Substitutions in a minibinder against a bHLH protein

A lone histidine stands among the leucines and isoleucines of the helical binding site on the target, a bHLH domain-containing protein from Pentapetalae. The starting binder is a two-helix minibinder of 65 residues.

Target sequence: MSSRRSRSRQSGASAEITDAQITDLVSKLQQLIPELRARRSDKVSSAKVLQETCNYIKNLHREVDDLSDRLSELLANTDSNSAQAAIIRSLLM

Starting binder: MAARASESGMSSEERLILRLLGKLQRTRKKKRIVKDLIEEFVEANEGSGGSSSEFVALMRRALSA

All structures and outcomes here come from computation, not experiment. Each variant is made from, and compared with, the best design so far, called the parent. Substituted residues belong to the binder, and the residues they touch belong to the target.

The first variant changes arginine 28 to methionine. In the first helix, Arg28 touches Val64 and Leu92 and hydrogen-bonds to the target backbone at Leu91 and Leu92. With this substitution, affinity is predicted to decrease. Methionine keeps only Val64, and its inability to make those hydrogen bonds probably explains the loss.

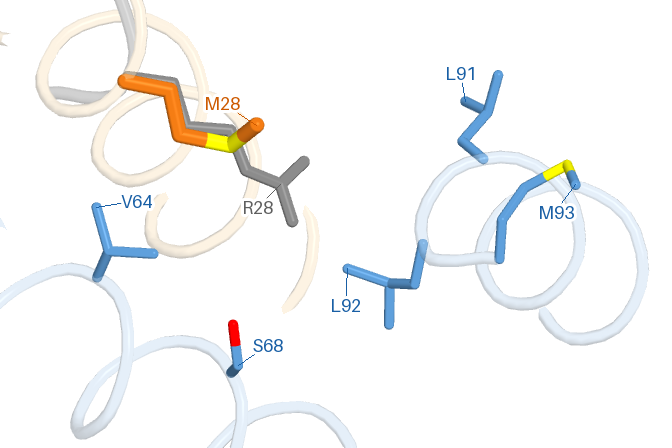
Arginine 28 to methionine near target Val64, Leu91 and Leu92, with the old side chain gray, the new orange and target residues blue. Only one of the repeated predictions is pictured each time, with dashes for its possible hydrogen bonds; the discussion ignores those that don't recur across predictions.

Next, leucine 20 to phenylalanine accompanies arginine 28 to tyrosine. Leu20 lies against Leu67, Arg70 and Leu71, two turns from the backbone-bonding Arg28. Carrying both, the design is expected to bind far more weakly than the parent. Phe20 touches Arg70 and Leu74, while Tyr28 only grazes Val64. Poorly fitting rings may compound the loss of the hydrogen bonds.

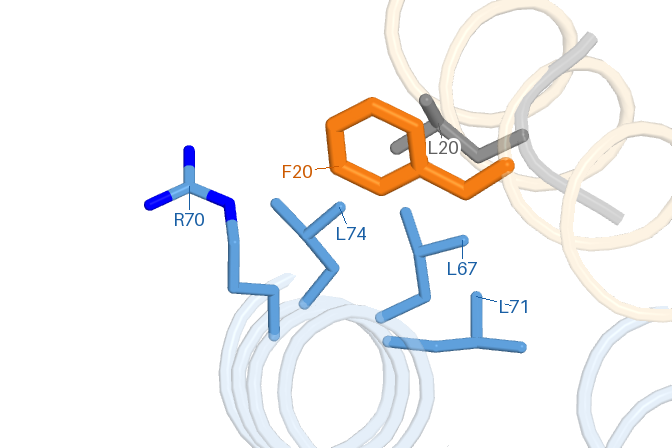
Leucine 20 to phenylalanine near target Leu67, Arg70, Leu71 and Leu74.

Threonine 27 to asparagine alters a first-helix contact with Leu60, Glu63 and Val64. In the modelled complex, this variant binds about as favorably as the parent. Asn27 keeps Leu60 and hydrogen-bonds to Glu63, but binder Lys23 loses its salt bridge to that glutamate, so gain and loss may cancel.

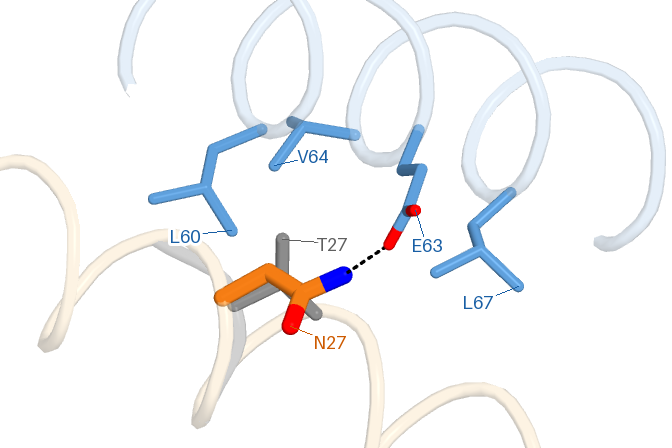
Threonine 27 to asparagine near target Leu60, Glu63 and Val64.

Glutamine 25 to arginine comes with alanine 65 to phenylalanine. Gln25 brushes Leu91, and Ala65, the binder's last residue, rests on Cys54. Predicted affinity stays about the same. Arg25 remains peripheral, while Phe65 adds Ile57, Lys58 and a hydrogen bond from its backbone to His61. The contacts do not explain why no gain follows.

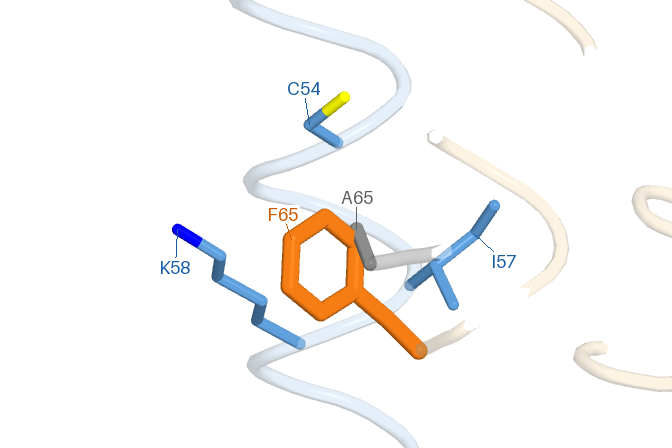
Alanine 65 to phenylalanine near target Cys54, Ile57 and Lys58.

Alanine 44 to isoleucine is paired with methionine 59 to leucine. Ala44 has no lasting target contact, and Met59, in the second helix, meets Leu25 and Leu50. With both, the binder is expected to be about as strong as the parent. Ile44 finds no partner and Leu59 meets the same leucines, suggesting an even hydrophobic exchange.

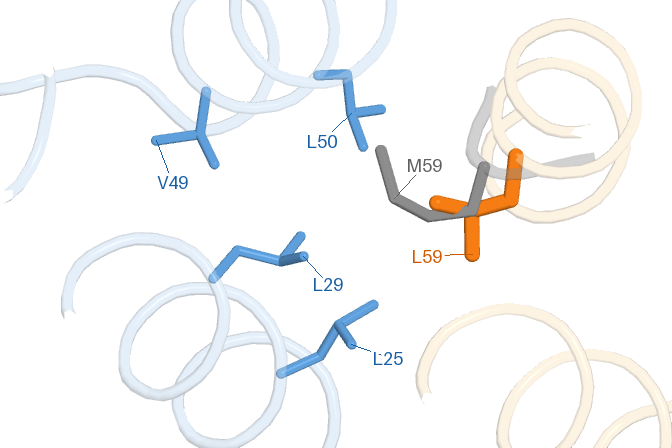
Methionine 59 to leucine near target Leu25 and Leu50.

Another variant combines threonine 27 to leucine with alanine 65 to glutamate. Thr27 sits against Leu60, Glu63 and Val64, and Ala65 against Cys54. Modelled binding is less favorable than the parent's. Leu27 only skims its neighbors, binder Lys23 loses its salt bridge, and Glu65 trades Cys54 for Lys58. Either looser packing or the new charge could be responsible.

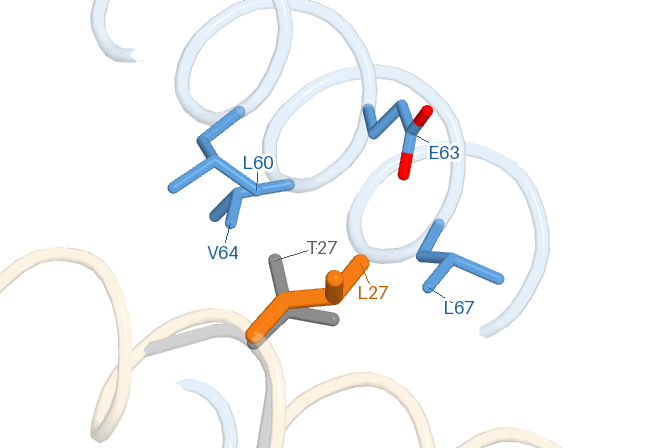
Threonine 27 to leucine near target Leu60, Glu63, Val64 and Leu67.

Alanine 44 to valine joins serine 48 to valine. Ala44 lacks a steady partner, while Ser48, in the connecting loop, touches Ile17 and hydrogen-bonds to the backbone of Ala15. Affinity is predicted to hold roughly level. Val44 grazes Arg9 and Gln21, and Val48 grazes Ala15 and Ile17, so the lost hydrogen bond may matter little.

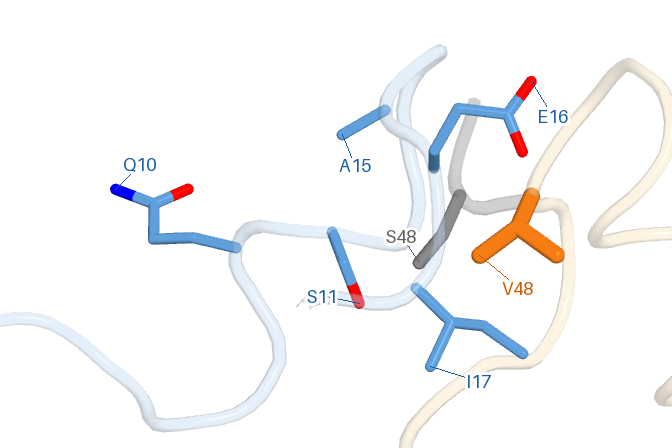
Serine 48 to valine near target Ala15, Glu16 and Ile17.

Leucine 18 to tyrosine is tried with alanine 65 to valine. Leu18, in the first helix, makes no consistent contact, and Ala65 touches only Cys54. Carrying the pair, the design is expected to be a stronger binder, and it becomes the parent. Tyr18 reaches Ile88, and Val65 spans Cys54, Ile57 and Lys58. Added hydrophobic burial may help, but neither substitution is isolated, and Phe65 reached the same residues in a variant that gained nothing.

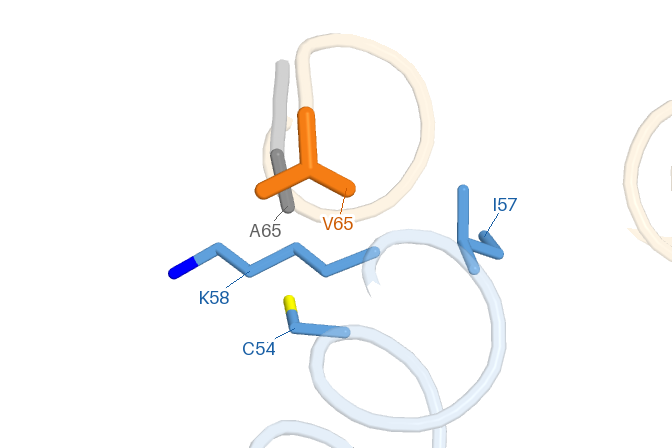
Alanine 65 to valine near target Cys54, Ile57 and Lys58.

Phenylalanine 41 to leucine comes with glycine 49 to valine. Late in the first helix, Phe41 covers Gln21, Ile22 and Leu25, while Gly49 in the loop has no stable partner. In the model, the variant binds less favorably than the parent. Leu41 loses Gln21, Val49 adds no contact, and binder Ile33 and Val34 leave target Leu32. The smaller leucine may cover this patch less well.

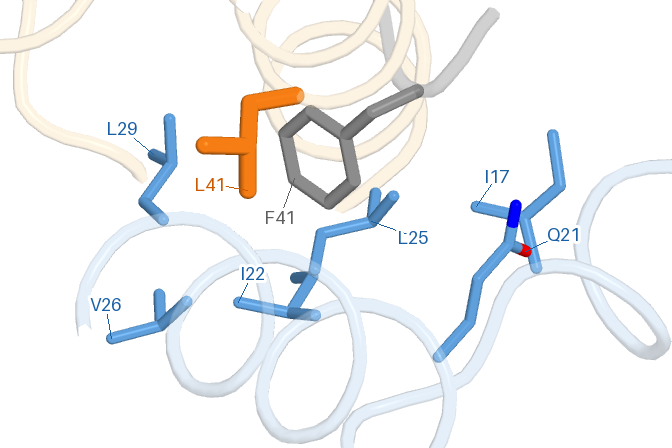
Phenylalanine 41 to leucine near target Gln21, Ile22 and Leu25.

Leucine 16 to phenylalanine accompanies phenylalanine 41 to methionine. Leu16 touches Leu74, and Phe41 touches Gln21, Ile22 and Leu25. With these substitutions, predicted affinity falls. Both positions keep their partners and Met41 adds target Ile17, though binder Val34 loses Leu32 and binder Leu37 loses Leu25. A flexible chain may replace the ring poorly, but Phe16 could also be the cause.

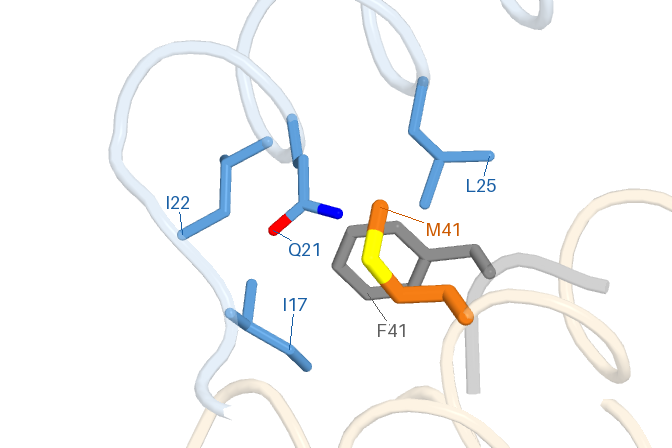
Phenylalanine 41 to methionine near target Ile17, Gln21, Ile22 and Leu25.

Leucine 37 to valine shortens a first-helix side chain lying against Leu25, Lys28 and Leu29. The resulting binder is expected to be weaker than the parent. Val37 retains only Lys28, probably because it cannot reach the two leucines.

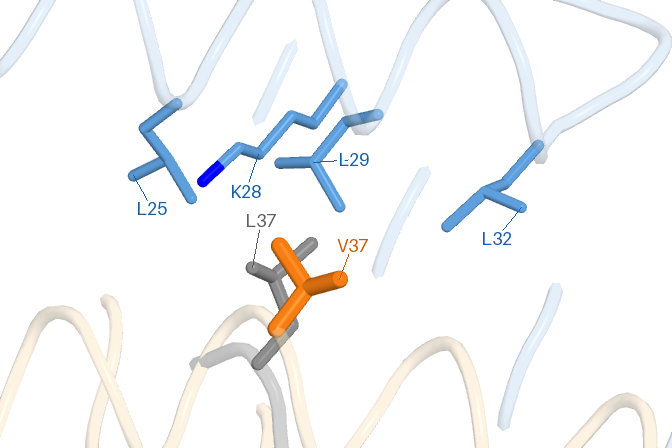
Leucine 37 to valine near target Leu25, Lys28 and Leu29.

Alanine 62 to aspartate changes a second-helix residue in faint contact with Leu50, Thr53, Cys54 and Ile57. In the computed complex, binding is less favorable than the parent's. Asp62 meets Cys54, which binder Val65 gives up. Placing a carboxylate on this largely nonpolar patch likely carries a desolvation cost.

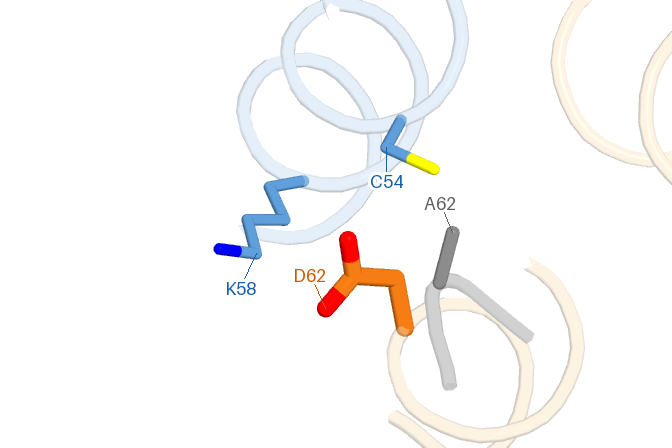
Alanine 62 to aspartate near target Cys54 and Lys58, with the old binder laid onto the new pose.

Alanine 62 to isoleucine starts from the same faint contacts. Affinity is predicted to increase, and this variant becomes the parent. Ile62 settles against Leu50 and Cys54, and binder Phe55 also gains Leu50, although a few contacts elsewhere lapse. A larger nonpolar side chain seems to fill space that alanine leaves open, without aspartate's charge.

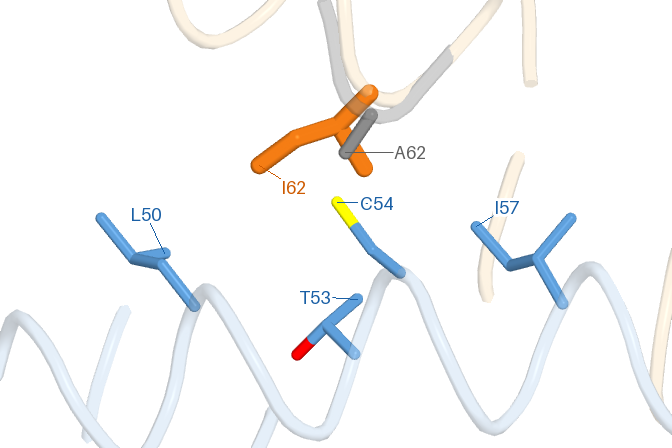
Alanine 62 to isoleucine near target Leu50, Thr53, Cys54 and Ile57.

Isoleucine 17 to methionine is combined with lysine 30 to glutamate, both in the first helix. Binder Ile17 touches Leu71, Leu74 and Ile88, and Lys30 leans on Leu60. Carrying both, the binder is expected to be little different in strength from the parent. Met17 shifts to Leu74 and Leu75 while Glu30 keeps Leu60, apparently preserving comparable packing.

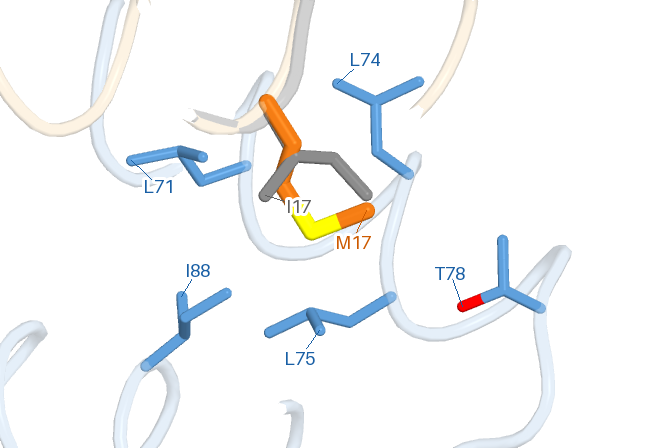
Isoleucine 17 to methionine near target Leu71, Leu74, Leu75 and Ile88.

Lysine 30 to glutamate alone reverses the charge beside Leu60. The modelled variant binds about as favorably as the parent. Glu30 exchanges that contact for a hydrogen bond to Tyr56, and the position appears to accept either charge.

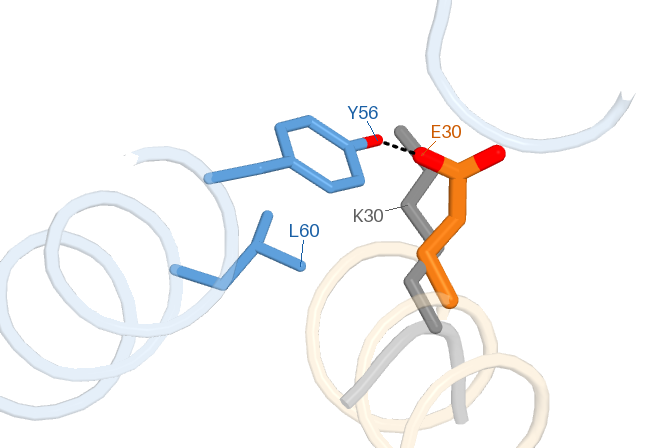
Lysine 30 to glutamate near target Tyr56 and Leu60.

Isoleucine 17 to methionine alone revisits the contact with Leu71, Leu74 and Ile88. Predicted affinity stays put. Met17 keeps both leucines and swaps Ile88 for Leu75, plausibly one nonpolar contact for an equivalent one.

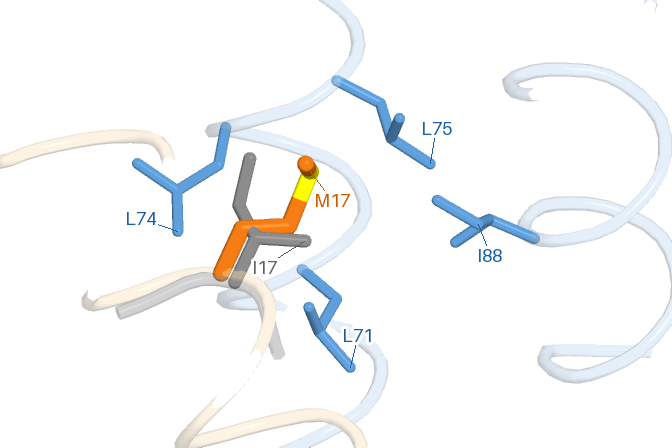
Isoleucine 17 to methionine beside target Leu71, Leu74, Leu75 and Ile88.

Glutamate 13 to arginine is paired with valine 34 to isoleucine in the first helix. Glu13 brushes Thr78, and Val34 sits among Leu32, Tyr56 and Ile57. With both, the binder is expected to be weaker than the parent. Arg13 closes on Thr78 and Ile34 adds target Ile33, but binder Arg28 loses its hydrogen bond to the Leu92 backbone. That loss may outweigh the gains, and either substitution could cause it.

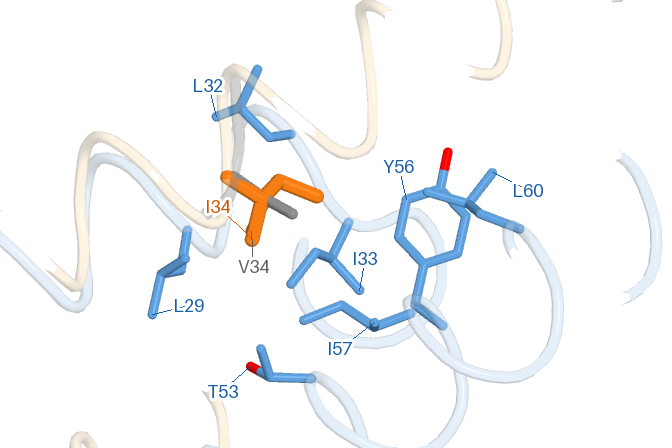
Valine 34 to isoleucine near target Leu32, Ile33, Tyr56 and Ile57.

The best design carries leucine 18 to tyrosine, alanine 62 to isoleucine and alanine 65 to valine. It is predicted to bind far better than the start, with a confidently modelled interface. In that model, Val65 touches Ile57 and Lys58, while Tyr18 no longer makes a steady contact.

Final binder: MAARASESGMSSEERLIYRLLGKLQRTRKKKRIVKDLIEEFVEANEGSGGSSSEFVALMRRILSV

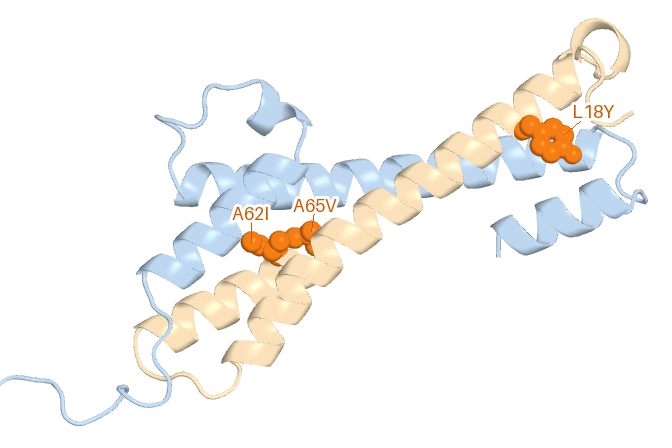
The final complex, with the target pale blue, the binder pale orange and side chains that differ from the start as orange spheres.

For this target, the predictions favor a long nonpolar face with a few polar anchors. Binder Leu20, Leu21 and Leu24 cover the area around target Leu71, and position 17 accepts isoleucine or methionine. Near target Leu25, position 37 favors leucine's reach, and position 41 probably an aromatic ring. Binder Arg28 is best kept for its bonds to the target backbone, alongside binder Lys23 and Lys31, which engage Glu63 and His61. Position 62 favors a sizeable aliphatic side chain against Leu50 and Cys54, while Tyr18 and Val65 are supported only as a pair. The predictions argue against replacing Arg28, shortening Leu37 or putting a negative charge at position 62.